User: I'd like to learn what makes a nanobody better against one target, a DUF2829 domain-containing protein from Ligilactobacillus (the chain shown may be just one domain). Numbers run sequentially along each chain.
Target: MIEMTIIEAIKAIKDGQAITRKDEIGFGYYIPTDGPGGVEMYEEDGNLLSIRWNPRKDDLIADDWVIVKKITPRKKRYFHN
Starting nanobody: QVQLQESGGGLVQPGGSLRLSCAASGSTFIFNMMGWYRQAPGKQRELVAAIRKNGRPIYADSVKGRFTISRDNAKNTVYLQMNSLKPEDTAVYYCTAVNVDLEKRYWGQGTQVTVSS

Co-folded model of the target and the binder:
């Protein structure tokens, strides 16, 4: 697993991939977009956590970002409880 | 063997508060992440909050500002402070933890949280 800066990870990411912190594997995954929300957050099962990630300084300067090959985002089901 | 044990669930009125705890036993290591999923009847489970060993949390948007996750690495325990509870927070809450080096995820048995008048 190649650890990199957030800038390196965002530049290297391909369709169908996400980035995360090494210690966050299994929980939080980030998909950068050019959309108005910016970076979307997902969890391991592919459910959306947030349409807008609000990073802190320690996220932005970290060098332990990794690219993961598959997070399949899920749409919310039409049938709501 | 590693076991996660939740406590602190129960019945509470809307606007009330609960604090969940989850203690890990049988582990000689500190987990990379600990956190909480919840599952309501008829819905898929969803991540509520998680926290890295360095104390940095992540939250689902649905609970931001109302829930606070924390951990005590010396006790190998994770906490979820739930404030301003709503009926839609009603679910079974499951503790979960990951050791990245072992590639292993652990789950608790779940604790019921019911928010109702």
């Amino acid at each position: 697993m190649i650890e990199m800066t957030i800038i390196e990870a965002i530049k290297a990411i391909k369709d169908g991939q996400a980035i995360t912190r090494k210690d966050e594997i299994g929980f939080g995954y980030y998909i950068p977009t050019d959309g108005p929300g910016g970076v979307e957050m997902y969890e391991e099962d592919g459910n959306l956590l947030s349409i807008r990630w609000n990073p802190r300084k320690d996220d932005l300067i970290a060098d332990d970002w990794v690219i993961v090959k598959k997070i399949t985002p899920r749409k919310k089901r039409y049938f709501h409880n | 063997q590693v076991q996660l044990q939740e406590s602190g669930g129960g019945l509470v009125q809307p606007g009330g508060s609960l604090r969940l705890s989850c203690a890990a036993s049988g582990s000689t290591f500190i987990f990379n992440m600990m956190g909480w999923y919840r599952q309501a009847p008829g819905k898929q489970r969803e991540l509520v909050a998680a926290i890295r060993k360095n104390g940095r949390p992540i939250y689902a948007d649905s609970v931001k500002g109302r829930f606070t996750i924390s951990r005590d690495n010396a006790k190998n325990t994770v906490y979820l402070q739930m404030n301003s509870l709503k009926p839609e927070d009603t679910a079974v809450y499951y503790c979960t933890a990951v050791n990245v080096d072992l590639e292993k995820r652990y789950w608790g048995q779940g604790t019921q949280v019911t928010v109702s008048s």
How does it sit?

Reply: Everything here, structures and effects alike, is a likely but unverified prediction from a structural model. In it, the nanobody's three loops gather around the target's Phe27. Met33, Ala50, Ile58, Thr96 and Val98 all touch that ring, with Leu47 from the framework. Charged and polar residues work the rim: Asn32 hydrogen-bonds to the target's Asp23, Arg45 pairs with its Asp45, Arg52 and Arg56 reach its acidic Asp58 and Asp59, and Arg105 hydrogen-bonds to the backbone of its Gly26.

User: Start with CDR3. Val98 rests on the target's Phe27. Should I expect valine 98 to phenylalanine to boost binding?

Reply: Yes, a boost is predicted, so this mutant becomes the working design. Phe98 touches the target's Ile25 as well as Phe27. The larger aromatic side chain probably covers more of this greasy patch.

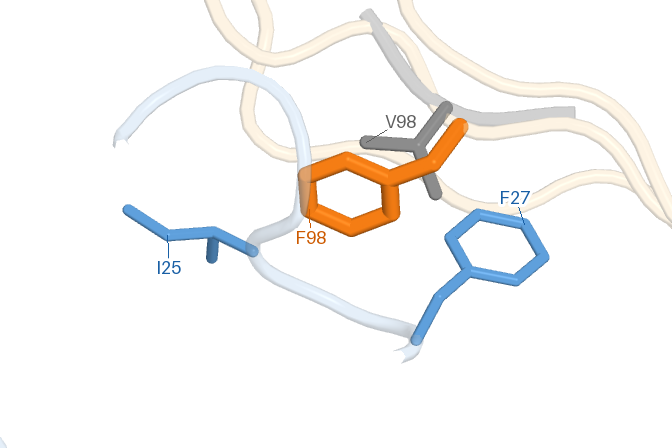
Valine 98 to phenylalanine, with the old side chain in gray, the new one in orange and the target's Ile25 and Phe27 in blue. Throughout, dashed lines are the polar contacts of just the one model drawn; the discussion ignores those that don't recur across predictions.

User: Arg105, also in CDR3, hydrogen-bonds to the backbone of the target's Gly26 and lies against it. If we swap in the arginine 105 to lysine variant, does the binder hold onto the target any differently?

Reply: Yes, it is predicted to lose some hold, and the working design stays as it was. Lys105 keeps the hydrogen bond and even adds a salt bridge with the target's Glu44. Elsewhere, the binder's Tyr37 loses its hydrogen bond to the target's Glu43, which may contribute, but the contacts don't clearly explain the drop.

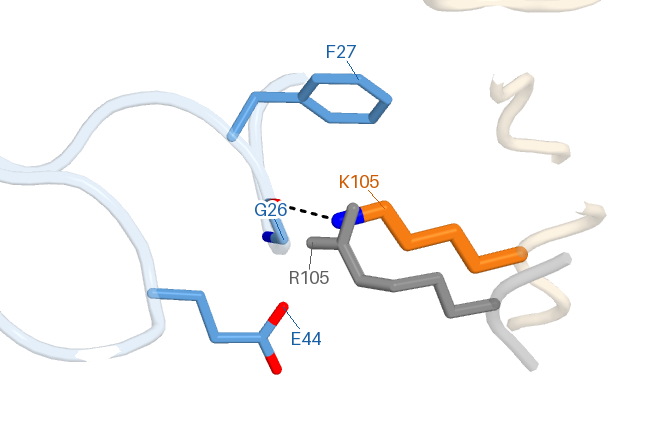
Arginine 105 to lysine, shown with the target's Gly26, Phe27 and Glu44.

User: In CDR2, Ala50 makes a small contact with the target's Phe27. How should the alanine 50 to phenylalanine variant be ranked against the working design?

Reply: About level in predicted binding, so it isn't carried forward. Phe50 reaches the target's Glu24 and Gly28 as well as Phe27, but Tyr37 again loses its hydrogen bond to the target's Glu43. Gains and losses may roughly cancel.

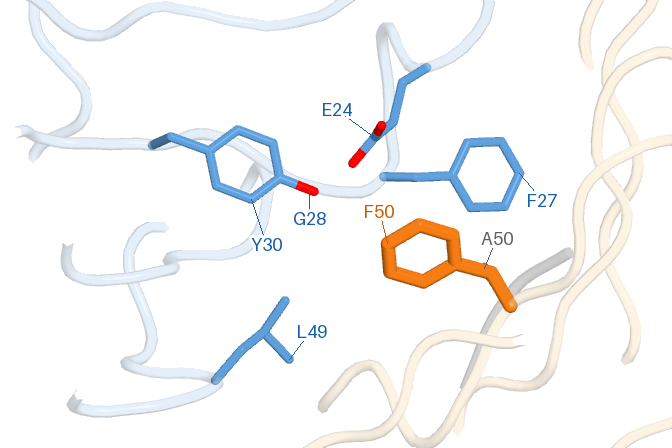
Alanine 50 to phenylalanine, shown with the target's Glu24, Phe27, Gly28, Tyr30 and Leu49.

User: Met33 in CDR1 touches the target's Glu24 and Phe27. If you tried methionine 33 to alanine, what outcome would you anticipate?

Reply: An improvement, by prediction, and this mutant is the new working design. Ala33 keeps only the Phe27 contact, but neighboring Asn32 now hydrogen-bonds to the backbone of the target's Asp23 and Ile25. The smaller side chain may leave room for that.

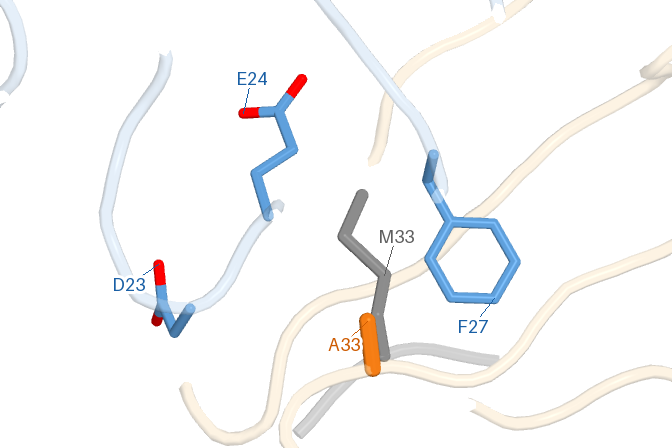
Methionine 33 to alanine, shown with the target's Asp23, Glu24 and Phe27.

User: Now two mutations together: alanine 50 to leucine and phenylalanine 98 to tyrosine. Ala50 touches the target's Phe27, while Phe98 covers its Ile25 and Gly26. Which way would binding move?

Reply: Sharply downward, according to the model, so the working design stands. Leu50 still meets the target's Phe27, and Tyr98 touches Ile25, Gly26 and Phe27. However, the binder's Ile58 loses its contacts with the target's Phe27 and Met41. Tyrosine's added polarity may suit this greasy patch poorly, but the pair can't be separated.

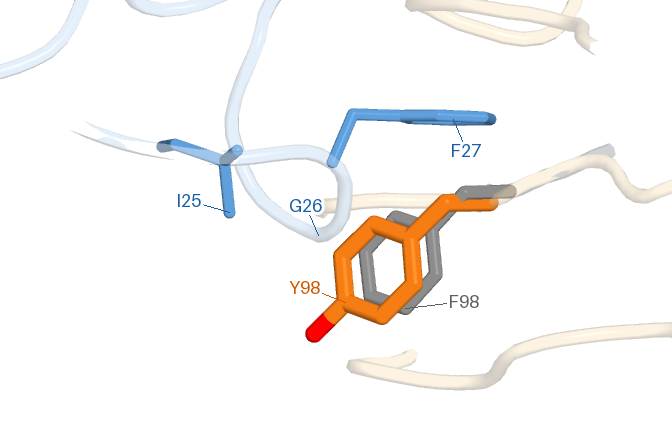
Phenylalanine 98 to tyrosine, shown with the target's Ile25, Gly26 and Phe27.

User: The binder's Arg56, in CDR2, forms salt bridges with the target's Asp58 and Asp59 but also sits close to the target's own Arg56. How is binding affected by arginine 56 to tryptophan?

Reply: Positively, the model predicts, and the mutant becomes the working design. Trp56 gives up both salt bridges and lies against the target's Arg56 and Asp58. A likely reason is that an uncharged aromatic side chain removes the repulsion between two arginines.

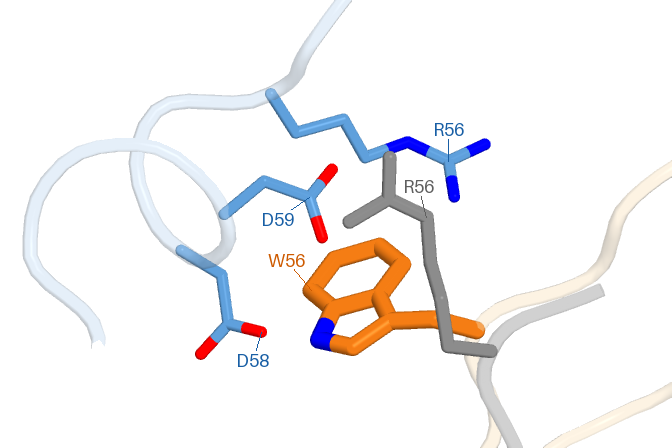
Arginine 56 to tryptophan, shown with the target's Arg56, Asp58 and Asp59.

User: Next, alanine 50 to phenylalanine returns, joined by arginine 52 to threonine. Ala50 touches the target's Phe27. Arg52 has salt bridges with the target's Glu24, Asp58 and Asp59, yet lies near its Arg21. Should I expect the pair to boost binding?

Reply: Yes, a boost is predicted, and both mutations carry forward. Phe50 again spans the target's Glu24, Phe27 and Gly28, while Thr52 keeps a small contact with Asp23. The binder's Trp56 also gains a hydrogen bond to the target's Asp58. Losing a positive charge near Arg21 may help, but the credit can't be divided: phenylalanine 50 alone was neutral in an earlier working design.

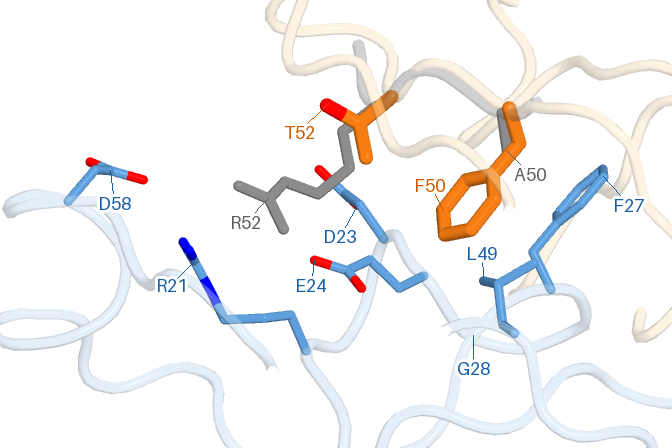
Alanine 50 to phenylalanine and arginine 52 to threonine, shown with the target's Arg21, Asp23, Glu24, Phe27, Gly28, Leu49 and Asp58.

User: Back to Phe98, which now covers the target's Ile25, Gly26 and Phe27. If we swap in the phenylalanine 98 to tryptophan variant, does the binder hold on any differently?

Reply: Yes, it is expected to lose much of its hold, so the working design is unchanged. Trp98 touches the target's Asp23, Ile25 and Phe27 and hydrogen-bonds to the backbone of Lys22. Meanwhile, the binder's Thr52 and Lys53 lose contact with Asp23. The side chain is probably too large for this spot.

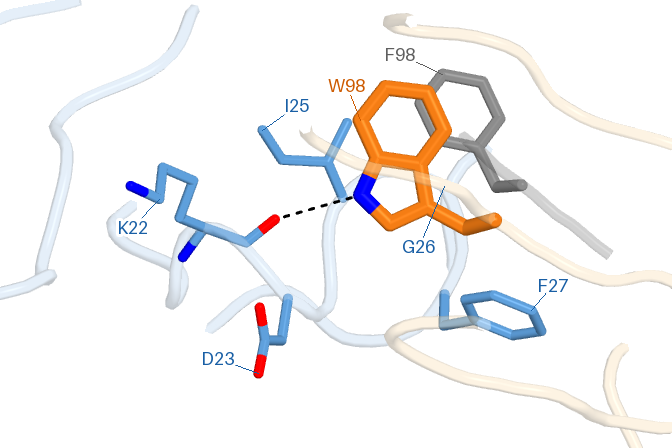
Phenylalanine 98 to tryptophan, shown with the target's Lys22, Asp23, Ile25, Gly26 and Phe27.

User: Same residue, same starting contacts. How should phenylalanine 98 to aspartate be ranked against the working design?

Reply: Far below it in predicted binding, so it is dropped. Asp98 touches only the target's Phe27, losing Ile25 and Gly26. A small, charged side chain likely makes a poor partner for a greasy surface.

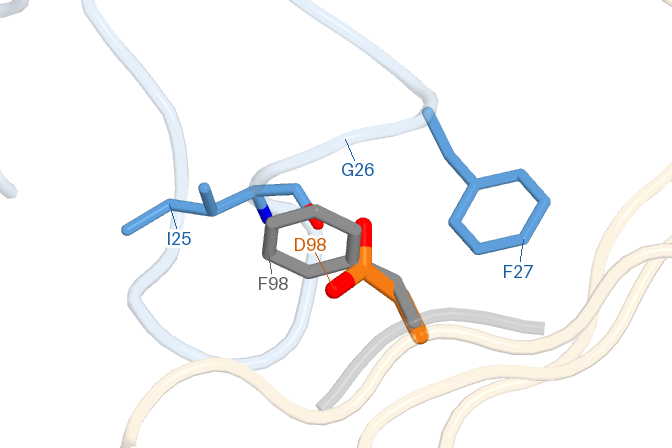
Phenylalanine 98 to aspartate, shown with the target's Ile25, Gly26 and Phe27.

User: Consider glycine 35 to glutamate with aspartate 101 to glutamate. Gly35, in CDR1, only grazes the target's Phe27, and Asp101, in CDR3, has no lasting contact. What outcome would you anticipate?

Reply: A steep predicted decline, leaving the working design in place. The model finds no docking it trusts, so there are no new contacts to read. Putting a long, charged side chain where glycine has none is a plausible cause, though the two mutations came together.

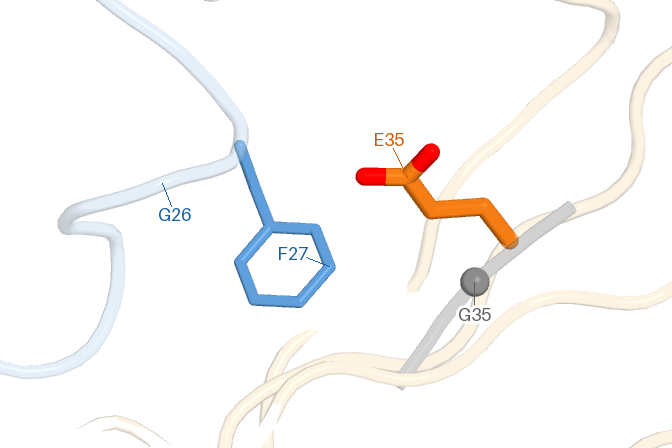
Glycine 35 to glutamate, shown with the target's Gly26 and Phe27.

User: Another pair: lysine 53 to arginine and arginine 105 to tryptophan. Lys53 touches the target's Asp23, and Arg105 hydrogen-bonds to the backbone of Gly26. Which direction would binding move?

Reply: Strongly downward, most likely, and neither mutation is kept. Again the model can't place the binder with confidence. Tryptophan can't replace arginine's charge, which may matter, but this pair doesn't show which mutation does the harm.

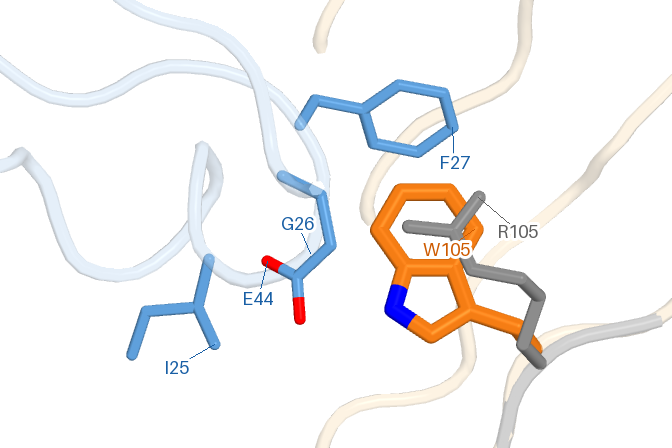
Arginine 105 to tryptophan, laid onto the earlier design's pose, with the target's Ile25, Gly26, Phe27 and Glu44.

User: Thr52 makes a modest contact with the target's Asp23. How is binding affected by threonine 52 to tyrosine?

Reply: Very negatively, by prediction, so threonine stays. No reliable docked position emerges. Tyrosine is much larger, and crowding is a reasonable guess.

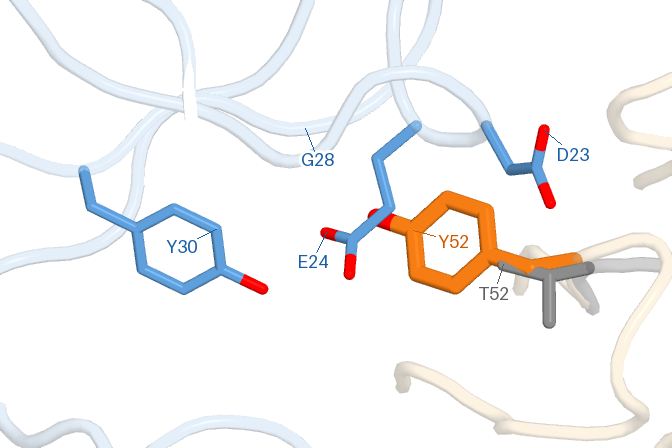
Threonine 52 to tyrosine, laid onto the earlier design's pose, with the target's Asp23, Glu24, Gly28 and Tyr30.

User: Phe50 now spans the target's Glu24, Phe27 and Gly28. Should I expect phenylalanine 50 to proline to boost binding?

Reply: No, expect a large decline; the working design keeps Phe50. The predicted docking falls apart here too. Proline lacks the aromatic ring and is rigid, so it may both lose contact and disturb the loop.

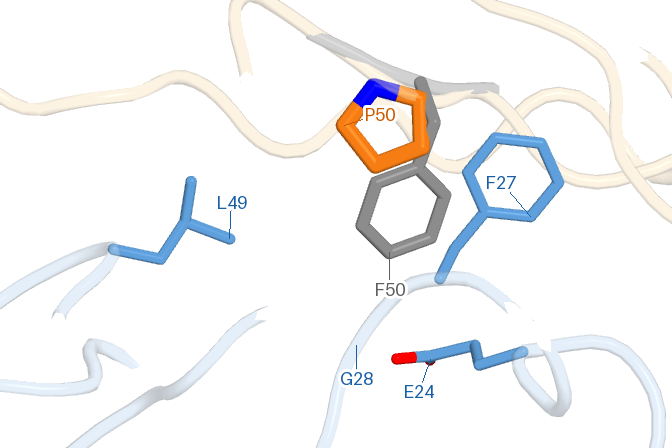
Phenylalanine 50 to proline, laid onto the earlier design's pose, with the target's Glu24, Phe27, Gly28 and Leu49.

User: Take asparagine 32 to aspartate with lysine 53 to arginine. Asn32 hydrogen-bonds to the target's Asp23, and Lys53 lies against that same residue. Does this mutant hold on any differently?

Reply: Yes, it is predicted to hold less well, and the working design remains. Asp32 still touches the target's Asp23 but loses the hydrogen bond, and Arg53 has no steady contact. Two negative charges facing each other probably hurt, though the mutations aren't separated.

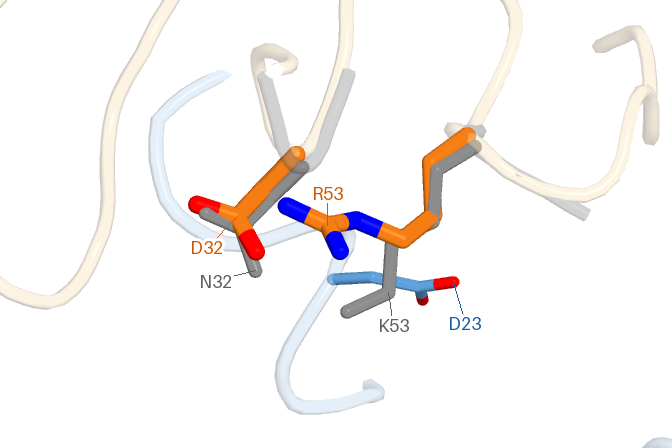
Asparagine 32 to aspartate and lysine 53 to arginine, shown with the target's Asp23.

User: Gly35 again, still just grazing the target's Phe27. How should glycine 35 to glutamine be ranked?

Reply: Far below the working design in predicted binding, so glycine stays. The model offers no dependable pose. Glutamine is uncharged, so bulk alone may be enough to cause trouble here.

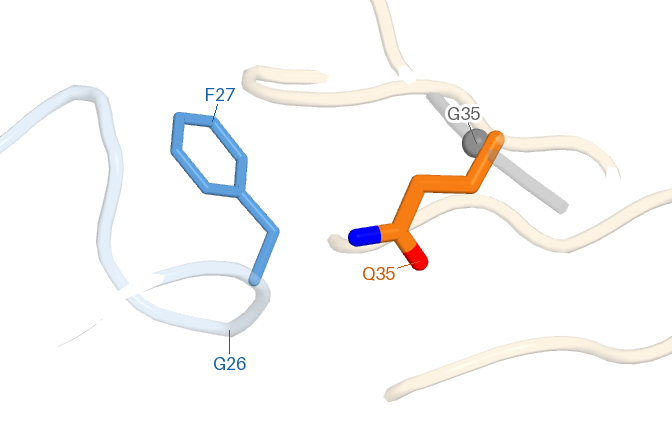
Glycine 35 to glutamine, shown with the target's Gly26 and Phe27.

User: And Arg105, with its hydrogen bond to the backbone of the target's Gly26? If you tried arginine 105 to tyrosine, what would you anticipate?

Reply: A large predicted decline, so arginine stays. Tyr105 keeps that hydrogen bond and touches the target's Gly26 and Glu44. Yet Tyr37 loses its hydrogen bond to the target's Glu43, and Val100 its contact with Lys22. Those losses may contribute, but they hardly explain so large a fall.

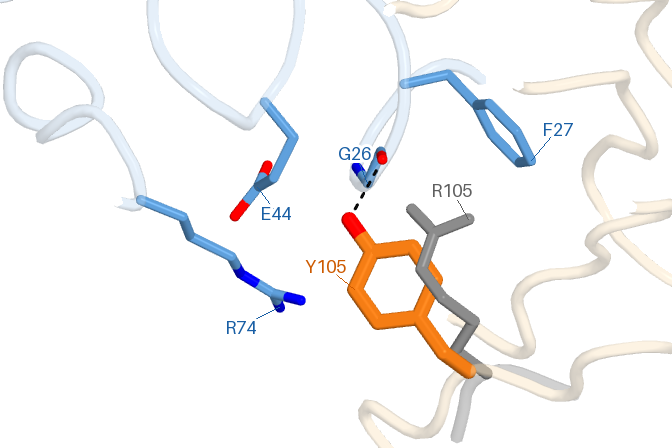
Arginine 105 to tyrosine, shown with the target's Gly26, Phe27, Glu44 and Arg74.

User: The binder's Trp56 lies against the target's Arg56 and Asp58 and hydrogen-bonds to Asp58. Where would tryptophan 56 to tyrosine move binding?

Reply: Probably nowhere; the prediction is essentially flat, and tryptophan is retained. Tyr56 still covers the target's Arg56 but shifts its hydrogen bond to Asp59. Both side chains are aromatic and can hydrogen-bond, which likely makes them interchangeable here.

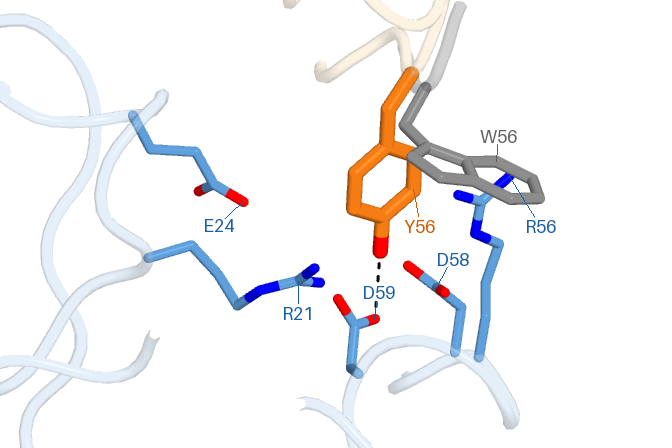
Tryptophan 56 to tyrosine, shown with the target's Arg21, Glu24, Arg56, Asp58 and Asp59.

User: So which design comes out on top?

Reply: The one carrying phenylalanine 98, alanine 33, tryptophan 56, phenylalanine 50 and threonine 52. It is predicted to bind far better than the starting nanobody.
Best design: QVQLQESGGGLVQPGGSLRLSCAASGSTFIFNAMGWYRQAPGKQRELVAFITKNGWPIYADSVKGRFTISRDNAKNTVYLQMNSLKPEDTAVYYCTAFNVDLEKRYWGQGTQVTVSS

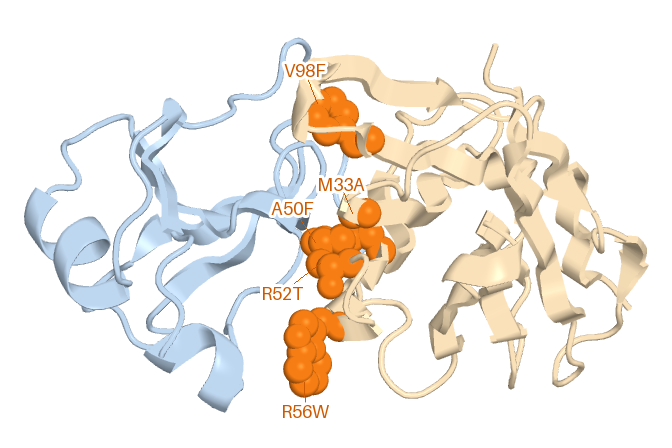
The whole final complex, target in pale blue and binder in pale orange, with the side chains that differ from the start as orange spheres.

User: What does this target want from a binder?

Reply: Above all, the predictions favor a snug, greasy cover over the target's Ile25 and Phe27. Position 98 carries much of it and favors phenylalanine: tryptophan and aspartate each fare far worse, and tyrosine does too, though only alongside leucine 50. Position 50 accepts phenylalanine, whose benefit is unproven on its own, and proline should be avoided.

Near that patch, small side chains do well. Alanine suits position 33, and glycine 35 is best left alone. Threonine works at position 52, though it arrived with phenylalanine 50, and tyrosine there is predicted to be very harmful.

At the rim, position 56 favors an uncharged aromatic, either tryptophan or tyrosine, beside the target's Arg56 and acidic Asp58 and Asp59. Position 105 favors arginine. Lysine and tyrosine both keep its hydrogen bond to Gly26 and still lose ground, so that bond isn't the whole story. Asparagine 32 and lysine 53 look worth keeping beside the target's Asp23; adding negative charge there is a risk, though that evidence comes from a paired change.